Fitting an antibody to a K Homology domain

How can an antibody grip a surface that mixes positively charged arginines, hydrophobic side chains and a glycine-rich loop? Charges need partners or water, hydrophobic groups need cover, and glycine offers little but backbone. This is the problem posed by a site on the K Homology domain-containing protein from Emiliania huxleyi.

The target sequence is: PRVLKLLFPHNSCGVVMGRGGEFIRQLITATGASVRISQPSEMIVATQERVVTISGNVAAVDAAQDAIFQRM

The starting antibody Fv is: VH: EVQLQQSGPELVKPGASVKVSCKASGYTFTNHDYYWVKQSHGKSLEWIGYIIPVNDYTSYNQKFKGKATLTVDKSSSTAFMHLNSLTSEDSAVYYCARRRSGEGAYLDYWGQGTSVTVSS VL: DIVLTQSPASLAVSLGQRATISCKASQSLDDDDDYVMNWYQQKPGQPPKLLIYAADNLASAIPARFSGSGSGTDFTLNIHPVQEEDAATYYCQQFSFQSVTFGGGTKLEIK

Computed backbone of the complex, before any changes:
Amino acid sequence: PRVLKLLFPHNSCGVVMGRGGEFIRQLITATGASVRISQPSEMIVATQERVVTISGNVAAVDAAQDAIFQRM
Amino acid sequence: EVQLQQSGPELVKPGASVKVSCKASGYTFTNHDYYWVKQSHGKSLEWIGYIIPVNDYTSYNQKFKGKATLTVDKSSSTAFMHLNSLTSEDSAVYYCARRRSGEGAYLDYWGQGTSVTVSS
Amino acid sequence: DIVLTQSPASLAVSLGQRATISCKASQSLDDDDDYVMNWYQQKPGQPPKLLIYAADNLASAIPARFSGSGSGTDFTLNIHPVQEEDAATYYCQQFSFQSVTFGGGTKLEIK
Repeated sequence: PRVLKLLFPHNSCGVVMGRGGEFIRQLITATGASVRISQPSEMIVATQERVVTISGNVAAVDAAQDAIFQRM
Repeated sequence: EVQLQQSGPELVKPGASVKVSCKASGYTFTNHDYYWVKQSHGKSLEWIGYIIPVNDYTSYNQKFKGKATLTVDKSSSTAFMHLNSLTSEDSAVYYCARRRSGEGAYLDYWGQGTSVTVSS
Repeated sequence: DIVLTQSPASLAVSLGQRATISCKASQSLDDDDDYVMNWYQQKPGQPPKLLIYAADNLASAIPARFSGSGSGTDFTLNIHPVQEEDAATYYCQQFSFQSVTFGGGTKLEIK
């Protein structure tokens, strides 16, 4: 198992997730990775960033990371 | 015909556990995610959590972490919610509802509800 | 967490008139593309039924006399003309990837 934590600008998180999480839910089902994103209230105030946590086997985590970056 | 058939009413004592089932029929079970919602008598609706059947991904309302556990059995097209350590505050009607995986951001079909009554 | 405040808590409307139900969010839903506003109808002894999704989209098989509007923090459900079968409680719902919140409900009676 692998855990990857990424810092994303707050303003990018909604677009990555899609409406009601449409994109990220498809990503979870397609890759098998677990993806969680910190709430806006938990934002790192100094940098306006939120934490995206991706976990699963190496292949799943790598695929999920790639798909997220391609969407950006 | 789409159906979400929930298990029947439960009358239990404080401290007990209950497992509520939600059996899907009339569509492909794994094309949807399953949400659970609590409605206390005469009160508003509270989201408990959801589960994605394809890989058992769960997301919980912080209020219900430790109280509720969500699982699915794909072979029987059934979603389950287990509630532990019941108190009178857990007395409510519990609904399962489905959300289409992918391009849906709403709950388009709901089970009939399961009444749970915790009495001493 | 987003708090949804519905008003009024209850209203009585004459047959054929307009019912207007308000839902206010504690923060703008426009701040994040992930947030969606939905509306549900619930009659006694029944589960909620989806009416409106994504603020202004009519759900399948729902009559056109139901409509939704709004953005930011302010959302509205309109029923015009009100019919006898519309007596019910109406709930707004914020729907996101990791949070689902319901309003407190608005009870509509036909006078």

Residues are numbered sequentially along each chain, without a standard antibody scheme. All structures and effects on binding here are computed, and none has been tested by experiment. Each candidate is made from the running best, initially the starting design, and compared with it.

1. Q: What happens with heavy-chain Y50K, R99T and G102N together? A: The calculation strongly disfavors them, and the starting design stays. Heavy-chain R99 originally hydrogen-bonds to the target's G20 backbone and lies against target R25 despite their like charges. Heavy-chain Y50 grazes that same arginine, while G102 grazes target E22 and Q26. The candidate cannot be placed reliably, so a lost hydrogen bond or repulsion from the new lysine is only a possible cause.

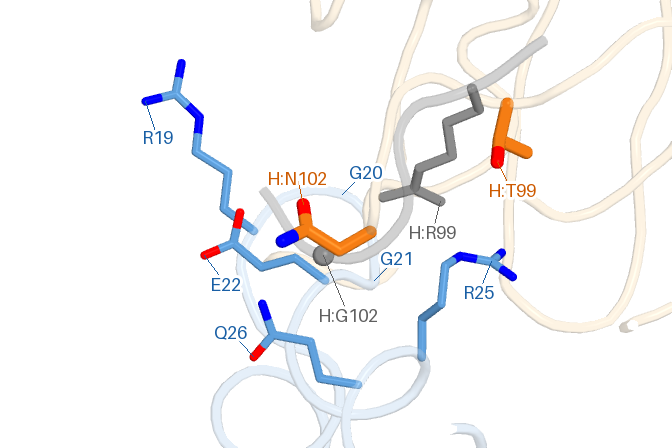
Heavy-chain G102N and R99T are shown with old side chains in gray, new ones in orange, and target residues including G20, E22, R25 and Q26 in blue. Each close-up shows one of several predicted models, with close polar atoms joined by dashes; the description keeps to bonds found in a majority of the models.

2. Q: How do heavy-chain G102T and E103R fare? A: The pair is favored by the calculation and enters the running best. Both original CDR-H3 residues only brush target E22 and Q26. Now the backbone of T102 hydrogen-bonds to target Q26, while R103 remains in marginal contact with target E22. The new bond may help, as may a positive charge near that glutamate, but neither mutation is tested alone.

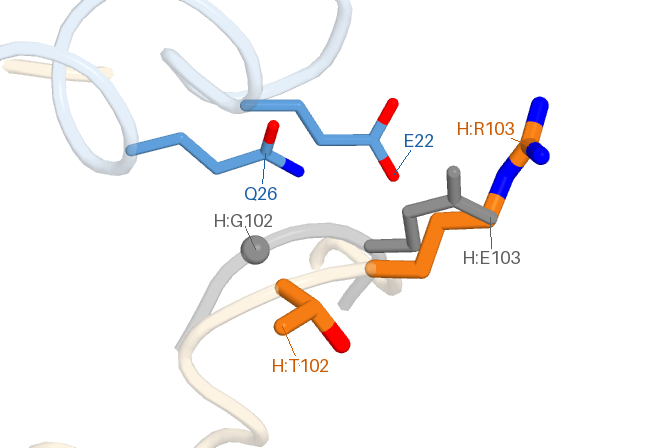
Heavy-chain G102T and E103R appear beside target E22 and Q26.

3. Q: What does light-chain F97V do? A: It is strongly disfavored and is dropped. In CDR-L3, F97 rests against target M17, G21, I24, R25 and I28, a largely hydrophobic patch. With valine, no dependable bound arrangement emerges. Valine is also hydrophobic, so the likely shortfall is the reach and broad surface of the ring.

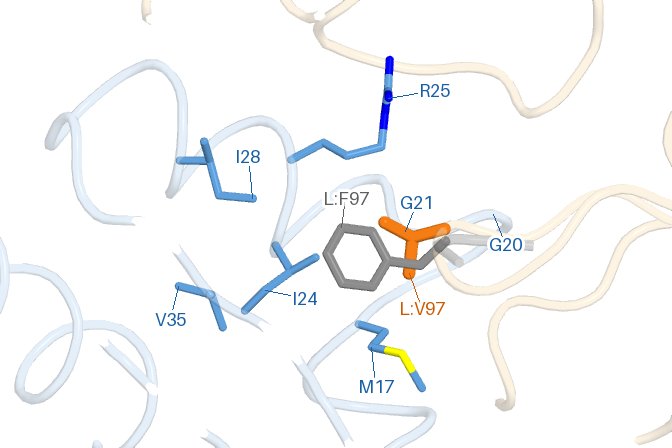
Light-chain F97V is laid onto the earlier pose near target M17, I24, R25 and I28.

4. Q: What about heavy-chain D33N and Y50F with light-chain F97G? A: This candidate is heavily disfavored and set aside, with its position on the target uncertain. D33N removes the charge behind a salt bridge to target R25, Y50F removes a hydroxyl from a residue skimming that arginine, and F97G removes the ring covering the hydrophobic patch. Any of these could contribute.

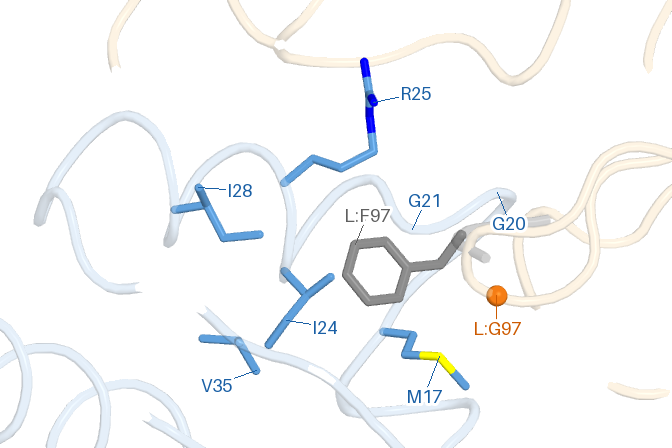
Light-chain F97G is overlaid on the earlier pose with target M17, I24, R25 and I28.

5. Q: How does heavy-chain T58Y compare with the running best? A: The calculation disfavors it by a wide margin, so threonine stays. This CDR-H2 residue hydrogen-bonds to target R36 through its backbone, which tyrosine could in principle also do. The candidate has no trustworthy placement, and the contacts do not explain why.

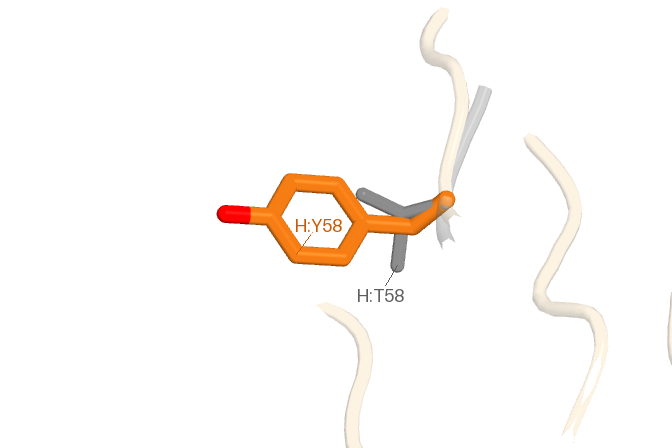
Heavy-chain T58Y is laid onto the earlier pose, with no target residue near enough to draw.

6. Q: What follows from heavy-chain T58W with light-chain D32Y and D34T? A: The combination is favored and becomes the running best. Heavy-chain W58 keeps the backbone bond to target R36 and adds packing against it. In CDR-L1, D32 only skims target C13, G14 and R50, whereas Y32 settles against target N11. Light-chain T34 keeps the backbone bond to target G20 but gives up aspartate's contacts with target M17 and G21. Elsewhere, heavy-chain Y50 replaces heavy-chain D33 in packing against target R25, and light-chain Q98 shifts its packing from target I37 to Q39 and bonds to the S38 backbone. No single mutation can take the credit.

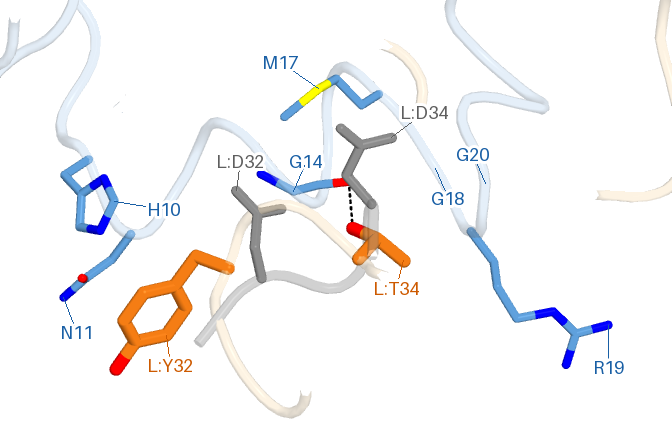
Light-chain D34T and D32Y are shown with target N11, G14, M17 and G20.

7. Q: Where do heavy-chain R103F and light-chain Y32G lead? A: They are disfavored by the calculation and are not kept. Heavy-chain F103 brushes target E22 much as arginine does, but without a complementary charge. Light-chain G32 trades packing against target N11 for a backbone bond to target G14. Light-chain Q98 also loses its hydrogen bonds to target S38 and R50, although heavy-chain D33 regains packing against target R25. The losses seem to outweigh the gains.

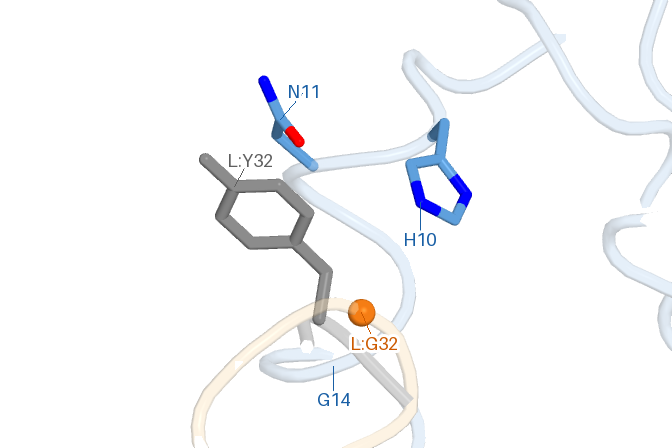
Light-chain Y32G appears with target H10, N11 and G14.

8. Q: What is the effect of light-chain D33S and V36F? A: The pair is strongly disfavored, leaving the running best unchanged. Beforehand, light-chain D33 makes glancing contact with target G14 and M17, and V36 leans on target R19. Phenylalanine might crowd that arginine, or the lost negative charge might matter, but the modeled complex is too uncertain to tell.

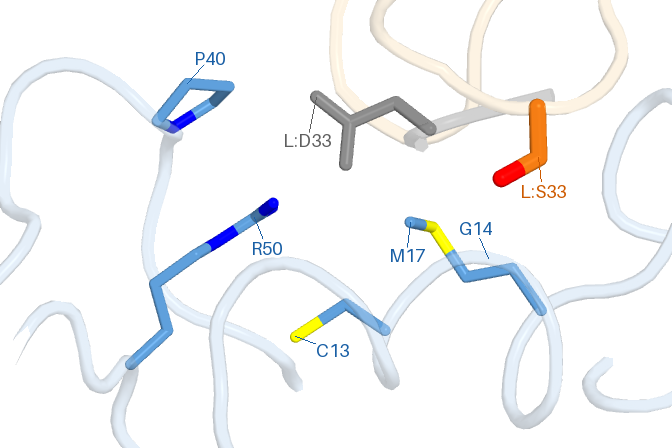
Light-chain D33S is placed on the earlier pose near target G14, M17 and R50.

9. Q: How does heavy-chain R100Y fare alongside light-chain T34D and V36T? A: The calculation sharply disfavors the set, and it is discarded. Heavy-chain R100 has no lasting target contact to lose. T34D restores a charge where the binder's backbone bonds to target G20, and V36T makes the side chain against target R19 more polar. Without a reliable placement, the cause remains open.

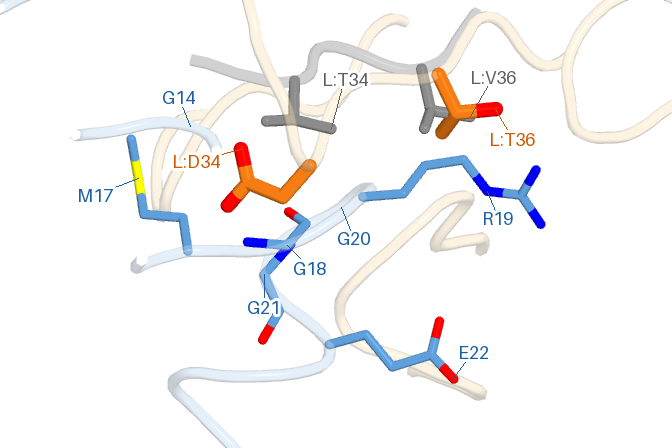
Light-chain T34D and V36T are overlaid on the earlier pose beside target G18, R19 and G20.

10. Q: What does light-chain Q98R do on its own? A: It is strongly disfavored, so glutamine stays. Q98 packs against target M17 and Q39 and hydrogen-bonds to target R50 and the backbone of I37 and S38. Arginine retains only the Q39 packing and brings a positive charge close to R50. A new bond from light-chain T34 to the target's G18 backbone apparently cannot compensate. Glutamine probably suits this spot because its amide both donates and accepts hydrogen bonds.

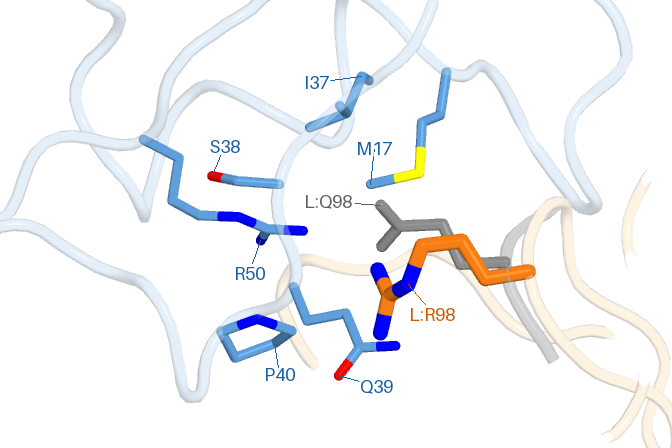
Light-chain Q98R is shown among target M17, I37, S38, Q39 and R50.

11. Q: And light-chain Q98D, paired with heavy-chain R99L? A: This candidate is disfavored by a large margin and is dropped. Heavy-chain L99 still packs against target R25 and removes the like-charge pairing. Light-chain D98, however, only grazes target I37 and Q39, loses glutamine's hydrogen bonds and forms no salt bridge with target R50. Aspartate may be too short, though the leucine could share responsibility.

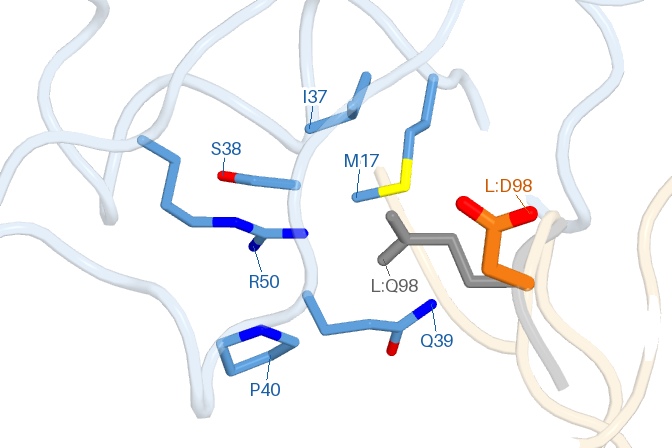
Light-chain Q98D is drawn with target I37, S38, Q39 and R50.

12. Q: What comes of light-chain Y32D and T34D, which restore the starting residues? A: The calculation strongly disfavors the reversal, so tyrosine and threonine remain. Light-chain D32 loses the packing against target N11 and finds no steady replacement, while D34 keeps the backbone bond to target G20. Farther away, heavy-chain Y35 and Y50 lose their respective hydrogen bond and packing with target R25, and heavy-chain V54 no longer packs against target T29. This suggests that the CDR-L1 pair influences how the whole antibody sits.

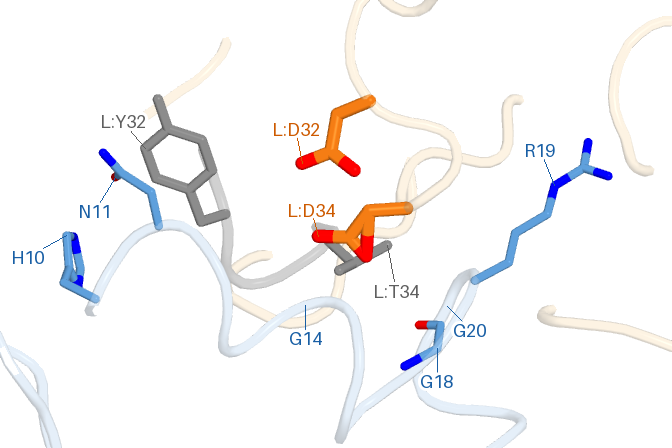
Light-chain T34D and Y32D appear near target N11, G14, R19 and G20.

13. Q: How does heavy-chain Y57H do with light-chain Y32R and V36A? A: The trio is heavily disfavored and is not carried forward. Heavy-chain Y57 lies across target I28, S34 and R36 and bonds to the V35 backbone, while light-chain Y32 and V36 meet target N11 and R19, respectively. Histidine and alanine offer less surface, and arginine adds charge near a basic site. These are tentative explanations, since the candidate finds no well-defined position.

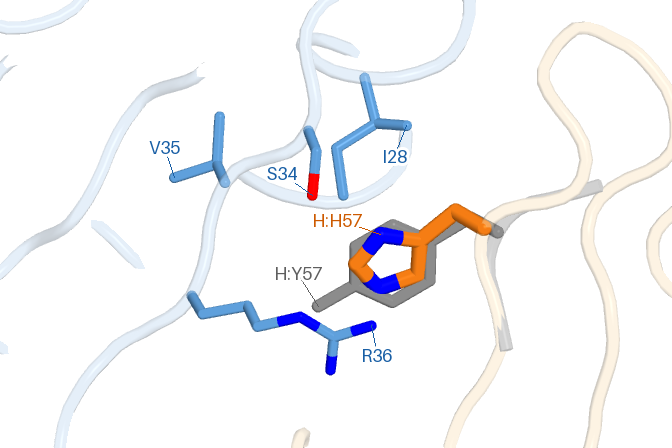
Heavy-chain Y57H is shown with target I28, S34, V35 and R36.

14. Q: What happens with light-chain D33I? A: It is strongly disfavored by the calculation, and aspartate stays. D33 only skims target G14 and M17, whereas isoleucine packs against target G14 and G18 and makes a backbone bond with R19. Light-chain Q98 loses its packing against target M17. The contacts alone do not explain so large a setback, but removing a negative charge near a basic surface might.

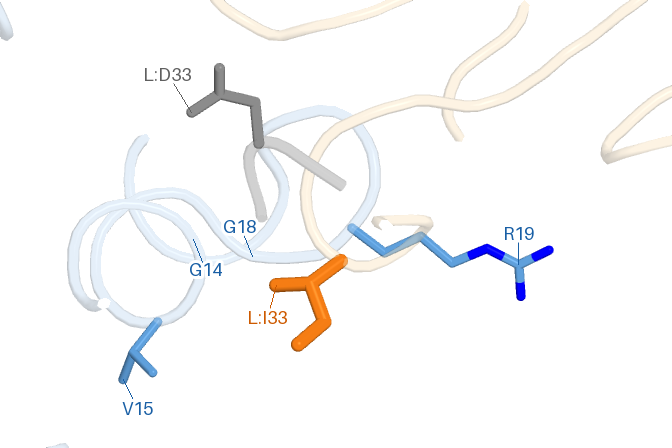
Light-chain D33I is shown near target G14, V15, G18 and R19, with the old binder laid onto the new pose.

15. Q: What happens with light-chain F95L? A: The calculation favors it, and it joins the running best. Phenylalanine hardly meets target G20, but leucine packs against it. Heavy-chain D33 also gains packing against target R25, as does light-chain Q98 against target I37. The gain belongs to this lone mutation, perhaps because a smaller side chain lets the glycine-rich loop sit more snugly.

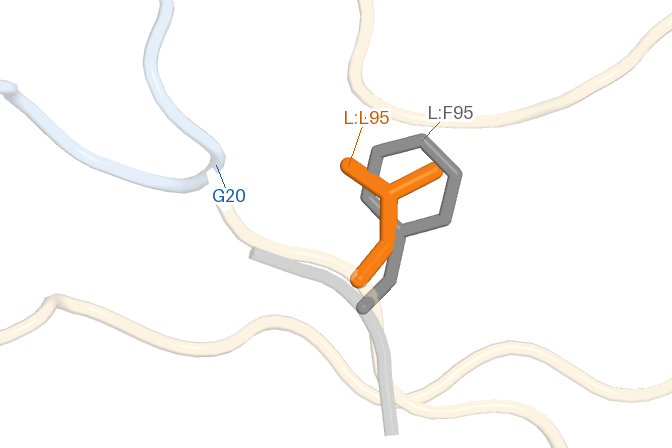
Light-chain F95L appears beside target G20.

16. Q: How does heavy-chain Y57L fare? A: It is disfavored, so tyrosine is retained. Leucine still packs against target I28 and R36 but loses the packing against S34 and V35 and the bond to the V35 backbone. Heavy-chain I52 gains contact with target I28, and heavy-chain T102 with target Q26 and T29, yet these seem not to replace tyrosine's ring and hydroxyl.

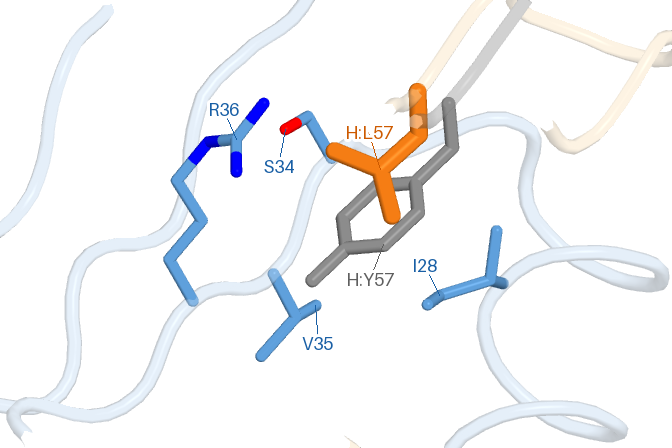
Heavy-chain Y57L is drawn with target I28, S34, V35 and R36.

The overall best is candidate 15, which the calculation strongly favors over the start and whose interface is predicted with confidence. It carries heavy-chain T58W, G102T and E103R with light-chain D32Y, D34T and F95L.

Its sequence is: VH: EVQLQQSGPELVKPGASVKVSCKASGYTFTNHDYYWVKQSHGKSLEWIGYIIPVNDYWSYNQKFKGKATLTVDKSSSTAFMHLNSLTSEDSAVYYCARRRSTRGAYLDYWGQGTSVTVSS VL: DIVLTQSPASLAVSLGQRATISCKASQSLDDYDTYVMNWYQQKPGQPPKLLIYAADNLASAIPARFSGSGSGTDFTLNIHPVQEEDAATYYCQQLSFQSVTFGGGTKLEIK

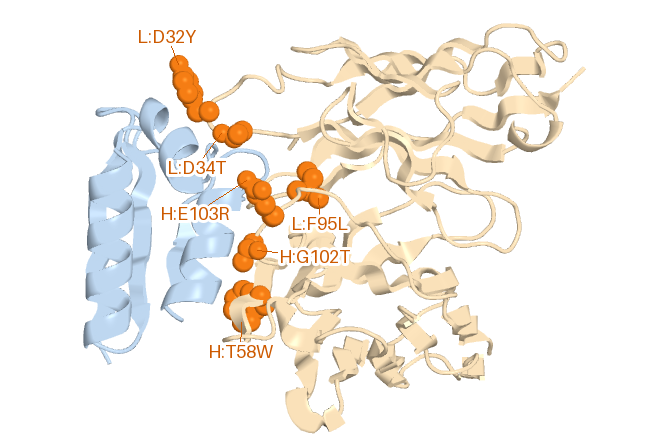
The whole final complex shows the target in pale blue and the binder in pale orange, with side chains that differ from the start as orange spheres.

What, then, does this target want? In CDR-L3, the predictions favor a large hydrophobic ring at light-chain 97 over target M17, I24 and I28, a neutral amide at light-chain 98 reaching target R50 and the I37 backbone, and leucine at light-chain 95 against target G20. Along the target's strand, they favor tyrosine at heavy-chain 57, which both packs and hydrogen-bonds. Single mutations support each of these choices, as well as keeping light-chain D33, which forms a salt bridge with target R50 in the final model.

Other preferences rest on grouped mutations or modeled contacts alone. Heavy-chain D33, Y35 and R99 meet target R25 with a salt bridge, a hydrogen bond and packing, while heavy-chain W58 and T102 rest against target R36 and Q26. Uncharged light-chain Y32, T34 and V36 follow the target from H10 and N11 to R19 and G20.

The predictions argue against shrinking light-chain F97, charging light-chain 98, restoring both aspartates at light-chain 32 and 34, or placing leucine at heavy-chain 57 or tyrosine at heavy-chain 58. They favor negative charge at particular spots on this basic site, with close packing and backbone hydrogen bonds carrying the rest.